Side-chain requirements of a minibinder for a Deinococcus NUDIX hydrolase

A protein surface built mainly from loops poses a particular chemical problem. Exposed backbone amides and carbonyls lie among nonpolar side chains, and a binder must cover the nonpolar patches while compensating for the hydrogen bonds that the backbone loses with water. The site examined here, on a NUDIX hydrolase from Deinococcus, was of this kind. All structures and outcomes described below were predicted by computation, and none was measured experimentally.

Target sequence: MPDIRLPVDGTVFTLRAGILCIRDGKLLVVSGDGFDFRYLPGGAVRTGEGSAQAAAREWTEETGLPPGPLRLAGVVENFFTLNGQTCHEIGFFYRMDAPEHWPGTLTTLLDQFDQRLEWLPLAELDTARVSPAVIRELLDLPPGEVRHLVQRG

Starting minibinder, 73 residues: NKNEKKIRIILVIDENGKPLSAMVFEDSPITDEIIEINIDLIKKRGYEIIETEKHYDEDGELSEIIFKVRKKQ

Predicted complex (target, then binder):
């Protein structure tokens, strides 16, 4: 099943799912050579796939770990430009608390792509470059609350 | 000291013993579920597993698993 990534009049439209995984006051983020920002584990939703299903699939593919319980925290309309390409993204962001028995340190480099998983202290979130920036508004929601956000820029 | 972490490792190496990836577990077990997931990921990424080594600590717990892999084709 193909990823939902569609060109529309010079804009690429994407449905994306991402995971806010928090353990011991830290957020799991991805960084890599060639990016000067960090982002959340996740990826494009496929046709016929629900966004929670996509989040779980992308989590396991990127971390090598089984997913924990997921709860929807927010839906983000993200308007940005990347490498000269105008992008319009609908992101579904799920909260997942890491179980106590999960690794405290992860590094996966199976394919020469230098992606790194790192645990970013939440206290550093205001100074870190985590994209999209509005996900910080999803970290402290009451149980069951789902928030709709718009990020431009 | 009492805060010293127990380290466990999943290591993937190529035919020549060159490390390709590592997952480091600090005070966390390597479960059968995690092992199977990583085997599946190795295969999905176009590798075949040609050798597997498992090492156990003095408590009988898995301390290291090493997958030697070869790119298919």

The starting design met the target chiefly through its second strand, the following loop and its first helix. A script chose the replacements, and each trial was built on and compared with the current lead, initially the starting design. Residues belong to the binder unless identified as the target's.

1. M23L and V24I altered the second strand, where M23 rested on target G64 and L106, and V24 grazed target T105 and L106. The pair was predicted to be harmless but no improvement, and was not kept. Both new residues touched the target only lightly, while I34 gained contact with target P66.

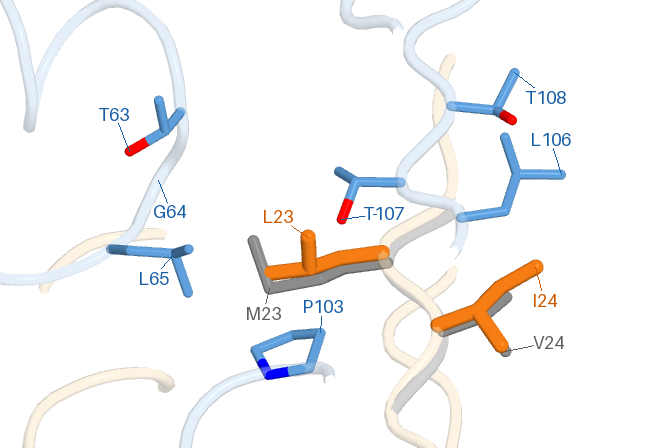
M23L and V24I near target T63, G64, L65 and P103, with old side chains in gray, new ones in orange and target residues in blue. Dashes in these pictures mark polar contacts in a single prediction; a bond that most other predictions lack is treated as absent in the text.

2. L20Y replaced a strand residue that brushed target L109 and L110, and L41M a helix residue lying against target E61. Predicted affinity was lower. Y20 remained peripheral, and M41 lay on target G64. The strand gained backbone hydrogen bonds, but the bonds from E26 to target T105 and from S28 to target W102 disappeared, perhaps offsetting that gain.

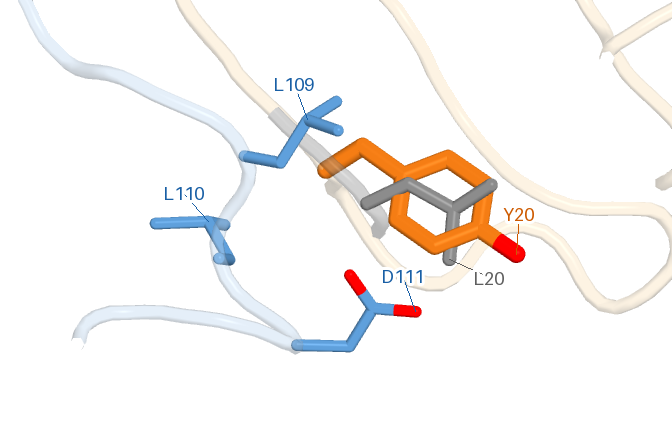
L20Y beside target L109, L110 and D111.

3. S21W, E33K and L41W changed residues that contacted target L110, P66 and E61, respectively. The variant was predicted to bind far more weakly and could not be placed reliably on the target. Two tryptophans may have crowded the interface, although their effect was inseparable from that of the charge reversal.

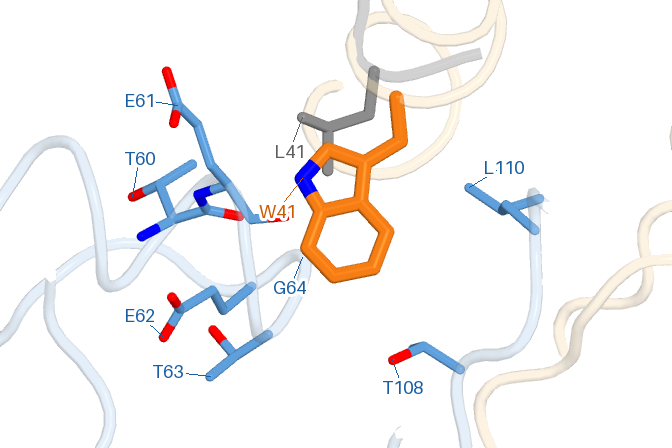
L41W laid onto the current lead's pose, near target T60, E61, G64 and L110.

4. E33Y and N38A were made in the helix, where E33 lay against target P66 and N38 hydrogen-bonded to the backbone of target G64. Together they were predicted to be very harmful, and no dependable binding geometry emerged. Alanine cannot supply asparagine's side-chain hydrogen bond, a plausible cost, but the tyrosine may also have contributed.

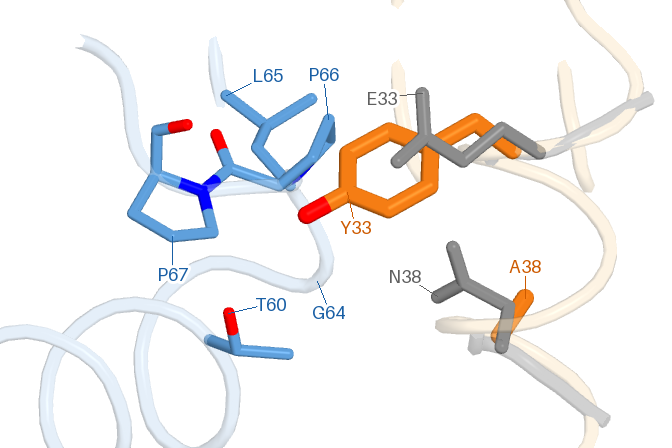
E33Y and N38A superimposed on the current lead's pose, with target G64, L65 and P66.

5. S28A removed a loop hydroxyl that bonded to the backbone of target H101 and W102, while I34F enlarged a helix residue resting on target L65. Predicted affinity was much lower, and the binder's placement was uncertain. Either the missing hydroxyl or the added ring could have been responsible.

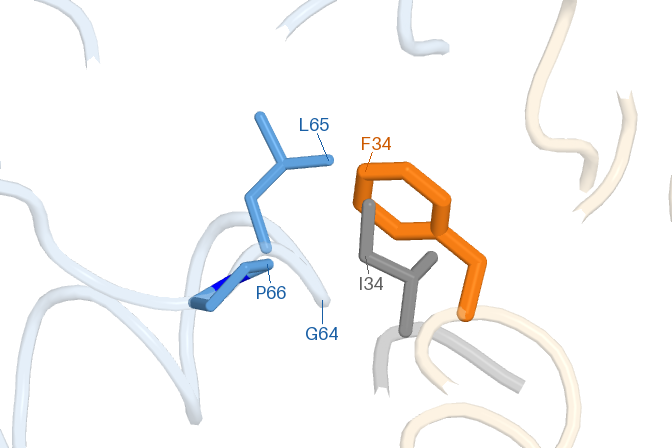
I34F beside target G64, L65 and P66.

6. E33Y was next paired with L41H, changing the helix contacts with target P66 and E61. This design was far inferior by the score and had no well-defined docking position. Because N38 was intact here, its removal need not have been the only difficulty in trial 4.

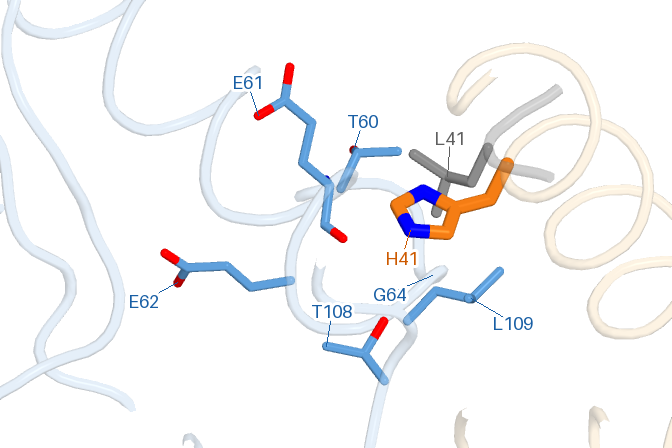
L41H near target T60, E61, E62 and G64.

7. S28D and E33H replaced the serine bonded to target H101 and W102 and the glutamate against target P66. The variant was predicted to bind more weakly, with a geometry too uncertain to interpret. Aspartate normally cannot donate a side-chain hydrogen bond as serine does, which offered one possible explanation.

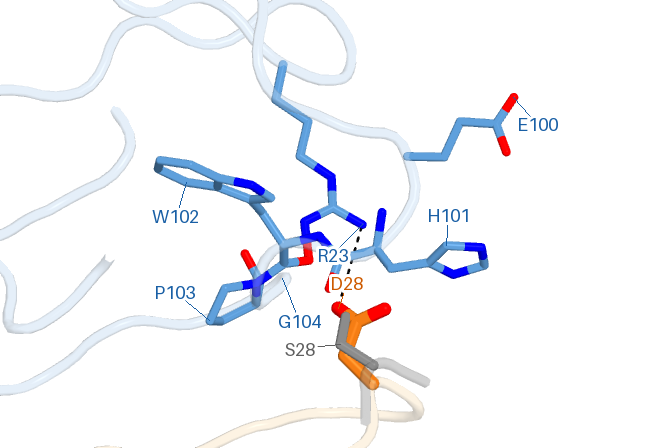
S28D with target R23 and the target loop from E100 to G104.

8. E26P, K44A and Y47R were introduced together. E26 had hydrogen-bonded to target T105, K44 had grazed target E61, and Y47 had lacked a persistent contact. The combination was predicted to be harmful. P26 rested on target G104 and T105 without the hydrogen bond, while A44 and R47 made no lasting contact. The lost bond, or proline's poor fit to a strand, may have mattered.

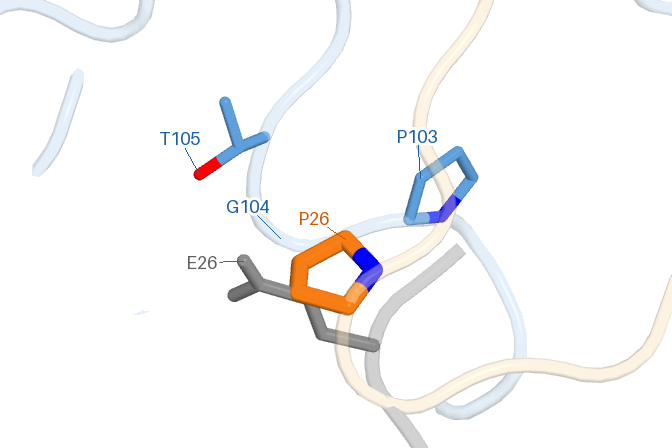
E26P beside target P103, G104 and T105.

9. V24R replaced a valine in light contact with target T105 and L106, and E33G removed the side chain lying on target P66. Predicted affinity was lower. R24 formed backbone hydrogen bonds with target G104 and T105, but G33 lost steady contact, and the bonds from E26 to target T105 and S28 to target W102 vanished. Glycine may also have destabilized the helix.

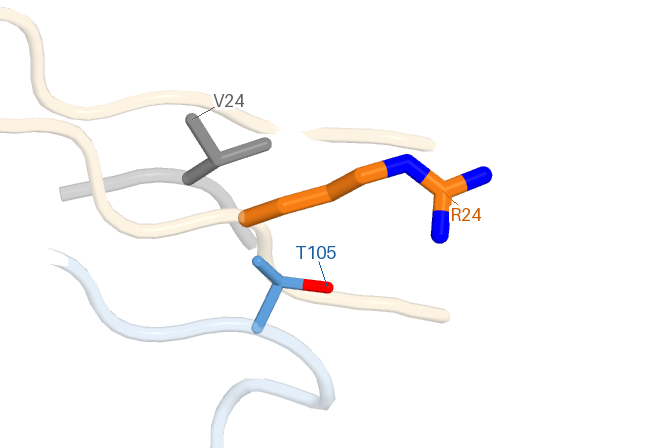
V24R next to target T105.

10. I37L alone changed a helix residue seated against target T60, G64 and P66. The result was inferior by the score. Leucine touched target L65 in place of G64, and the strand gained backbone hydrogen bonds while E26 lost its bond to target T105. Since the two residues are isomers, side-chain shape probably mattered, although the contacts did not clearly explain the decline.

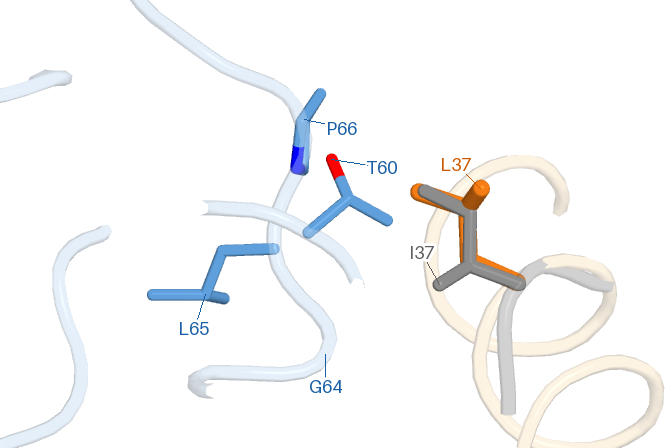
I37L among target T60, G64, L65 and P66.

11. I34W exchanged the isoleucine on target L65 for tryptophan. The variant was predicted to bind much more weakly, and no reliable complex was obtained. This single replacement suggested that the space beside target L65 could not accommodate a large ring, consistent with trial 5.

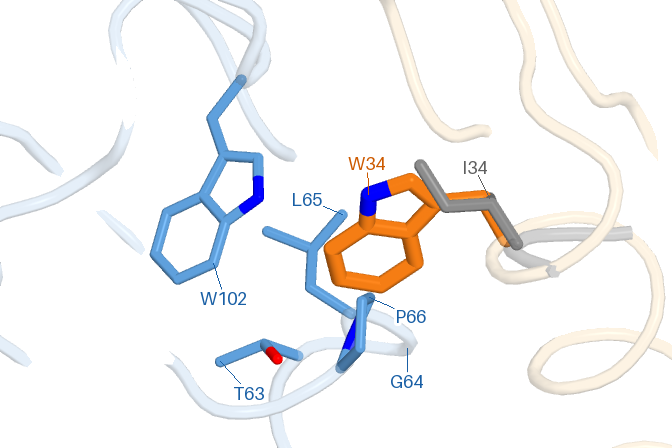
I34W laid onto the current lead's pose, near target G64, L65, P66 and W102.

12. F25V replaced a strand phenylalanine that lay against target P103. Predicted affinity was much higher, and this design became the current lead. V25 contacted target L65, V24 settled against target G104 with a backbone hydrogen bond, and E26 formed a salt bridge with target R23. The smaller side chain, whose β-branching suits a strand, probably let the strand seat better. The bonds from E26 to target T105 and S28 to target W102 were lost here too, so neither appeared essential.

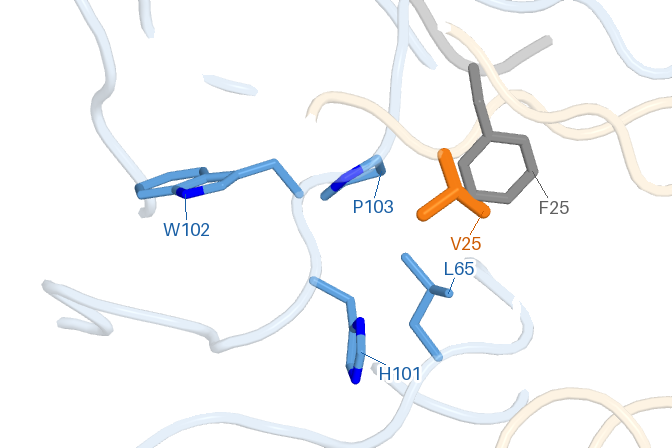
F25V with target L65, H101, W102 and P103.

13. T31I changed a loop residue that only brushed target H101. It was predicted to be very harmful. I31 made no steady contact and the binder shifted, so that V24 lost its hold on target G104 and V25 moved from target L65 to P103. The threonine hydroxyl may have organized the turn into the helix, positioning the interface indirectly.

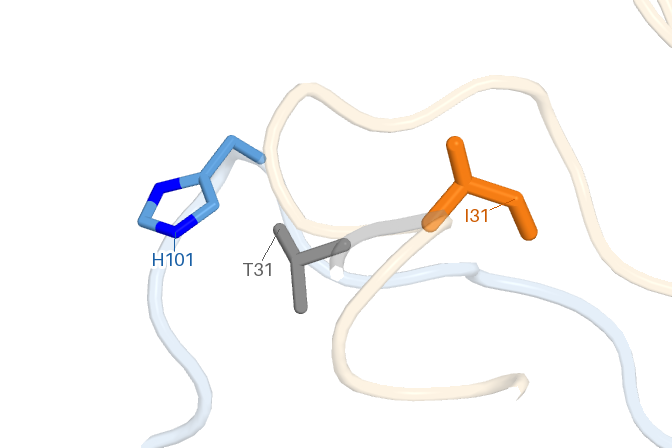
T31I beside target H101.

14. S21A, A22R and P29M were combined. In the current lead, S21 rested on target T108, A22 grazed target L106 and T107, and P29 grazed target H101. The variant was predicted to bind more tightly, and all three replacements were carried forward. A21 lay against target L110, the R22 backbone hydrogen-bonded to target T108, and the V24 backbone to target T107, while M29 remained peripheral. Better strand pairing was a likely reason, though no single replacement could be credited.

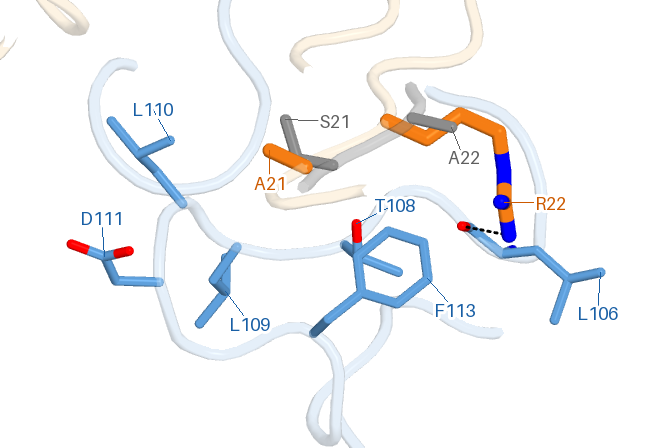
A22R and S21A along target T108, L109, L110 and F113.

15. L41D put aspartate in place of the leucine resting on target E61. Predicted affinity was far lower, and the binder had no trustworthy placement. The replacement probably sacrificed nonpolar contact while bringing two negative charges together.

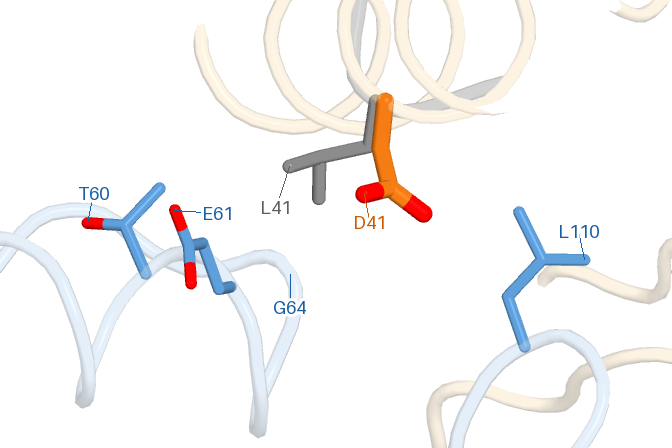
L41D superimposed on the current lead's pose, with target T60, E61, G64 and L110.

16. L20N, E33W and I42M were tested together. L20 had lightly touched target L109 to D111 and F113, E33 had lain on target P66, and I42 had grazed target L110. The design was far inferior by the score. With no credible complex to inspect, the cause remained unresolved, although every variant that altered E33 had fared poorly.

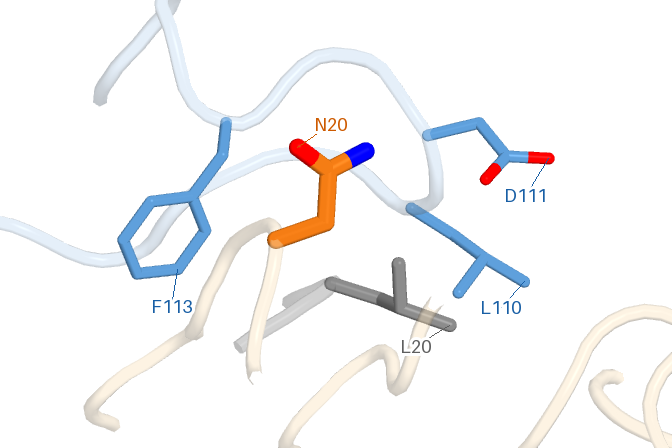
L20N laid onto the current lead's pose, near target L110, D111 and F113.

17. I34M replaced the isoleucine that now contacted both target L65 and H101. The variant was predicted to bind far more weakly and could not be docked with confidence. Since a flexible chain fared as poorly as the rings, the position seemed to need isoleucine's compact, branched shape as well as its hydrophobicity.

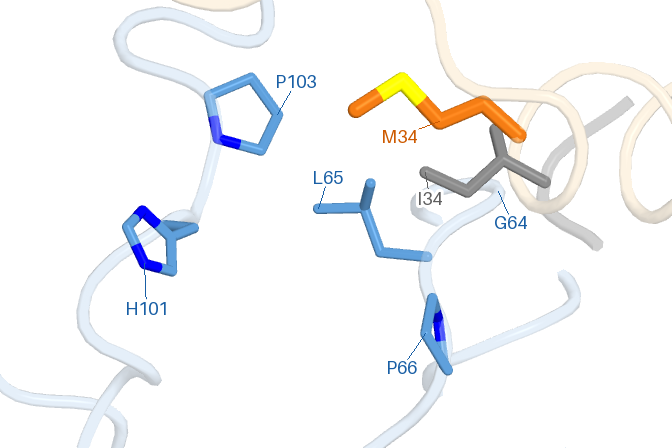
I34M among target L65, P66, H101 and P103.

18. M23Y, M29Q and I37F changed residues that respectively lay on target T107, brushed target H101, and covered target G64 and P66. The set was predicted to be very harmful, leaving the binding mode undefined. Two aromatic rings may have been too bulky near target G64, but neither was tested alone.

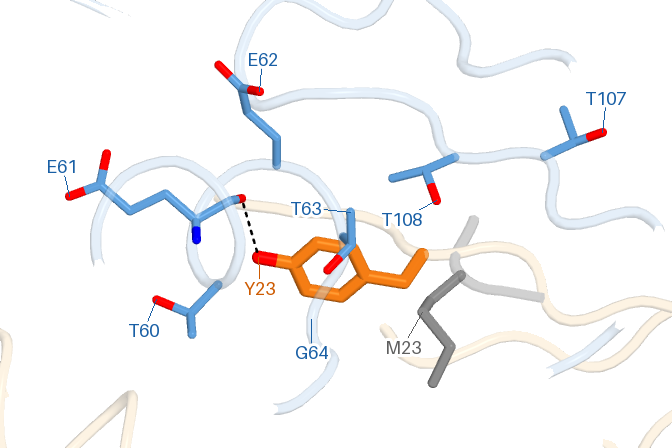
M23Y near target T63, G64, T107 and T108.

19. M23I replaced the methionine on target T107, and I42L the isoleucine that just reached target L110. Predicted affinity was higher, and the variant became the current lead. I23 fitted against target T63 and G64, and L42 made fuller contact with target L110, although V25 lost its contact with target L65. Improved nonpolar fit at either or both positions probably accounted for the gain.

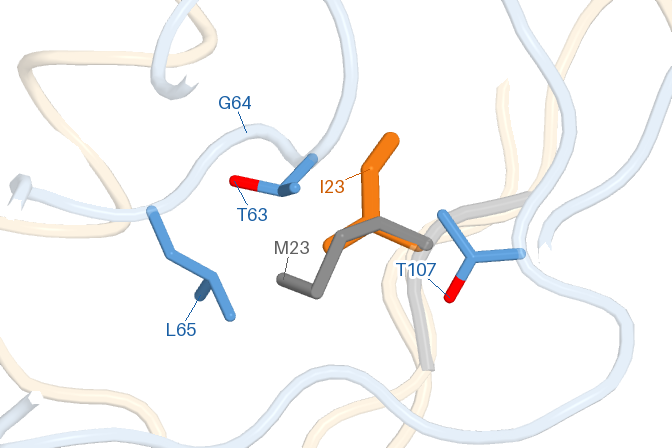
M23I with target T63, G64, L65 and T107.

The best design overall came from trial 19 and carried S21A, A22R, M23I, F25V, P29M and I42L. Its predicted affinity was far higher than that of the starting design, and its interface was modelled with confidence.

Final sequence: NKNEKKIRIILVIDENGKPLARIVVEDSMITDEIIEINIDLLKKRGYEIIETEKHYDEDGELSEIIFKVRKKQ

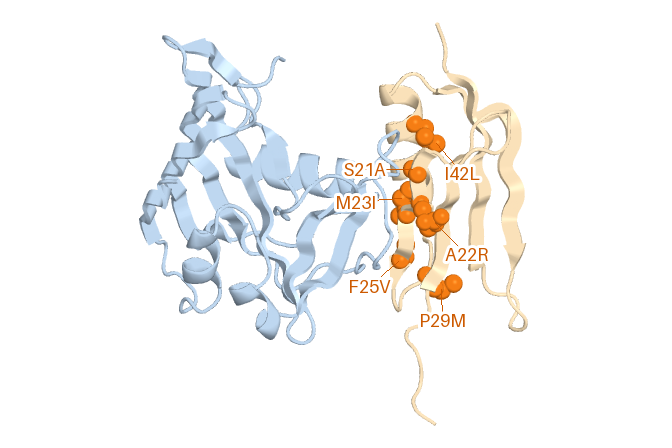
The whole final complex, with the target in pale blue, the binder in pale orange and side chains that differ from the start as orange spheres.

The predictions favored a binder strand whose backbone paired with the target's long loop, with L20, R22, V24 and E26 bonding to target D111, T108, G104 and W102, respectively. Compact side chains suited the intervening positions. Valine in place of phenylalanine at 25 was the only isolated improvement, while A21 and I23 arrived within favorable combinations. At one end of the strand, the acidic E26 and D27 formed salt bridges with target R23 and S28 hydrogen-bonded to target H101. At the other, A21, L42, R45 and Y47 surrounded target L110.

On the helix, the predictions favored isoleucine at 34 and 37 over target G64 to P66, and leucine at 41 against target E61, with threonine retained at 31 in the preceding loop. Keeping E33 on target P66 and N38 bonded to target G64 also appeared prudent, although neither was changed alone. The predictions disfavored longer or bulkier residues at 34, leucine at 37, a negative charge at 41 and, less certainly, new aromatic rings elsewhere on the contact face.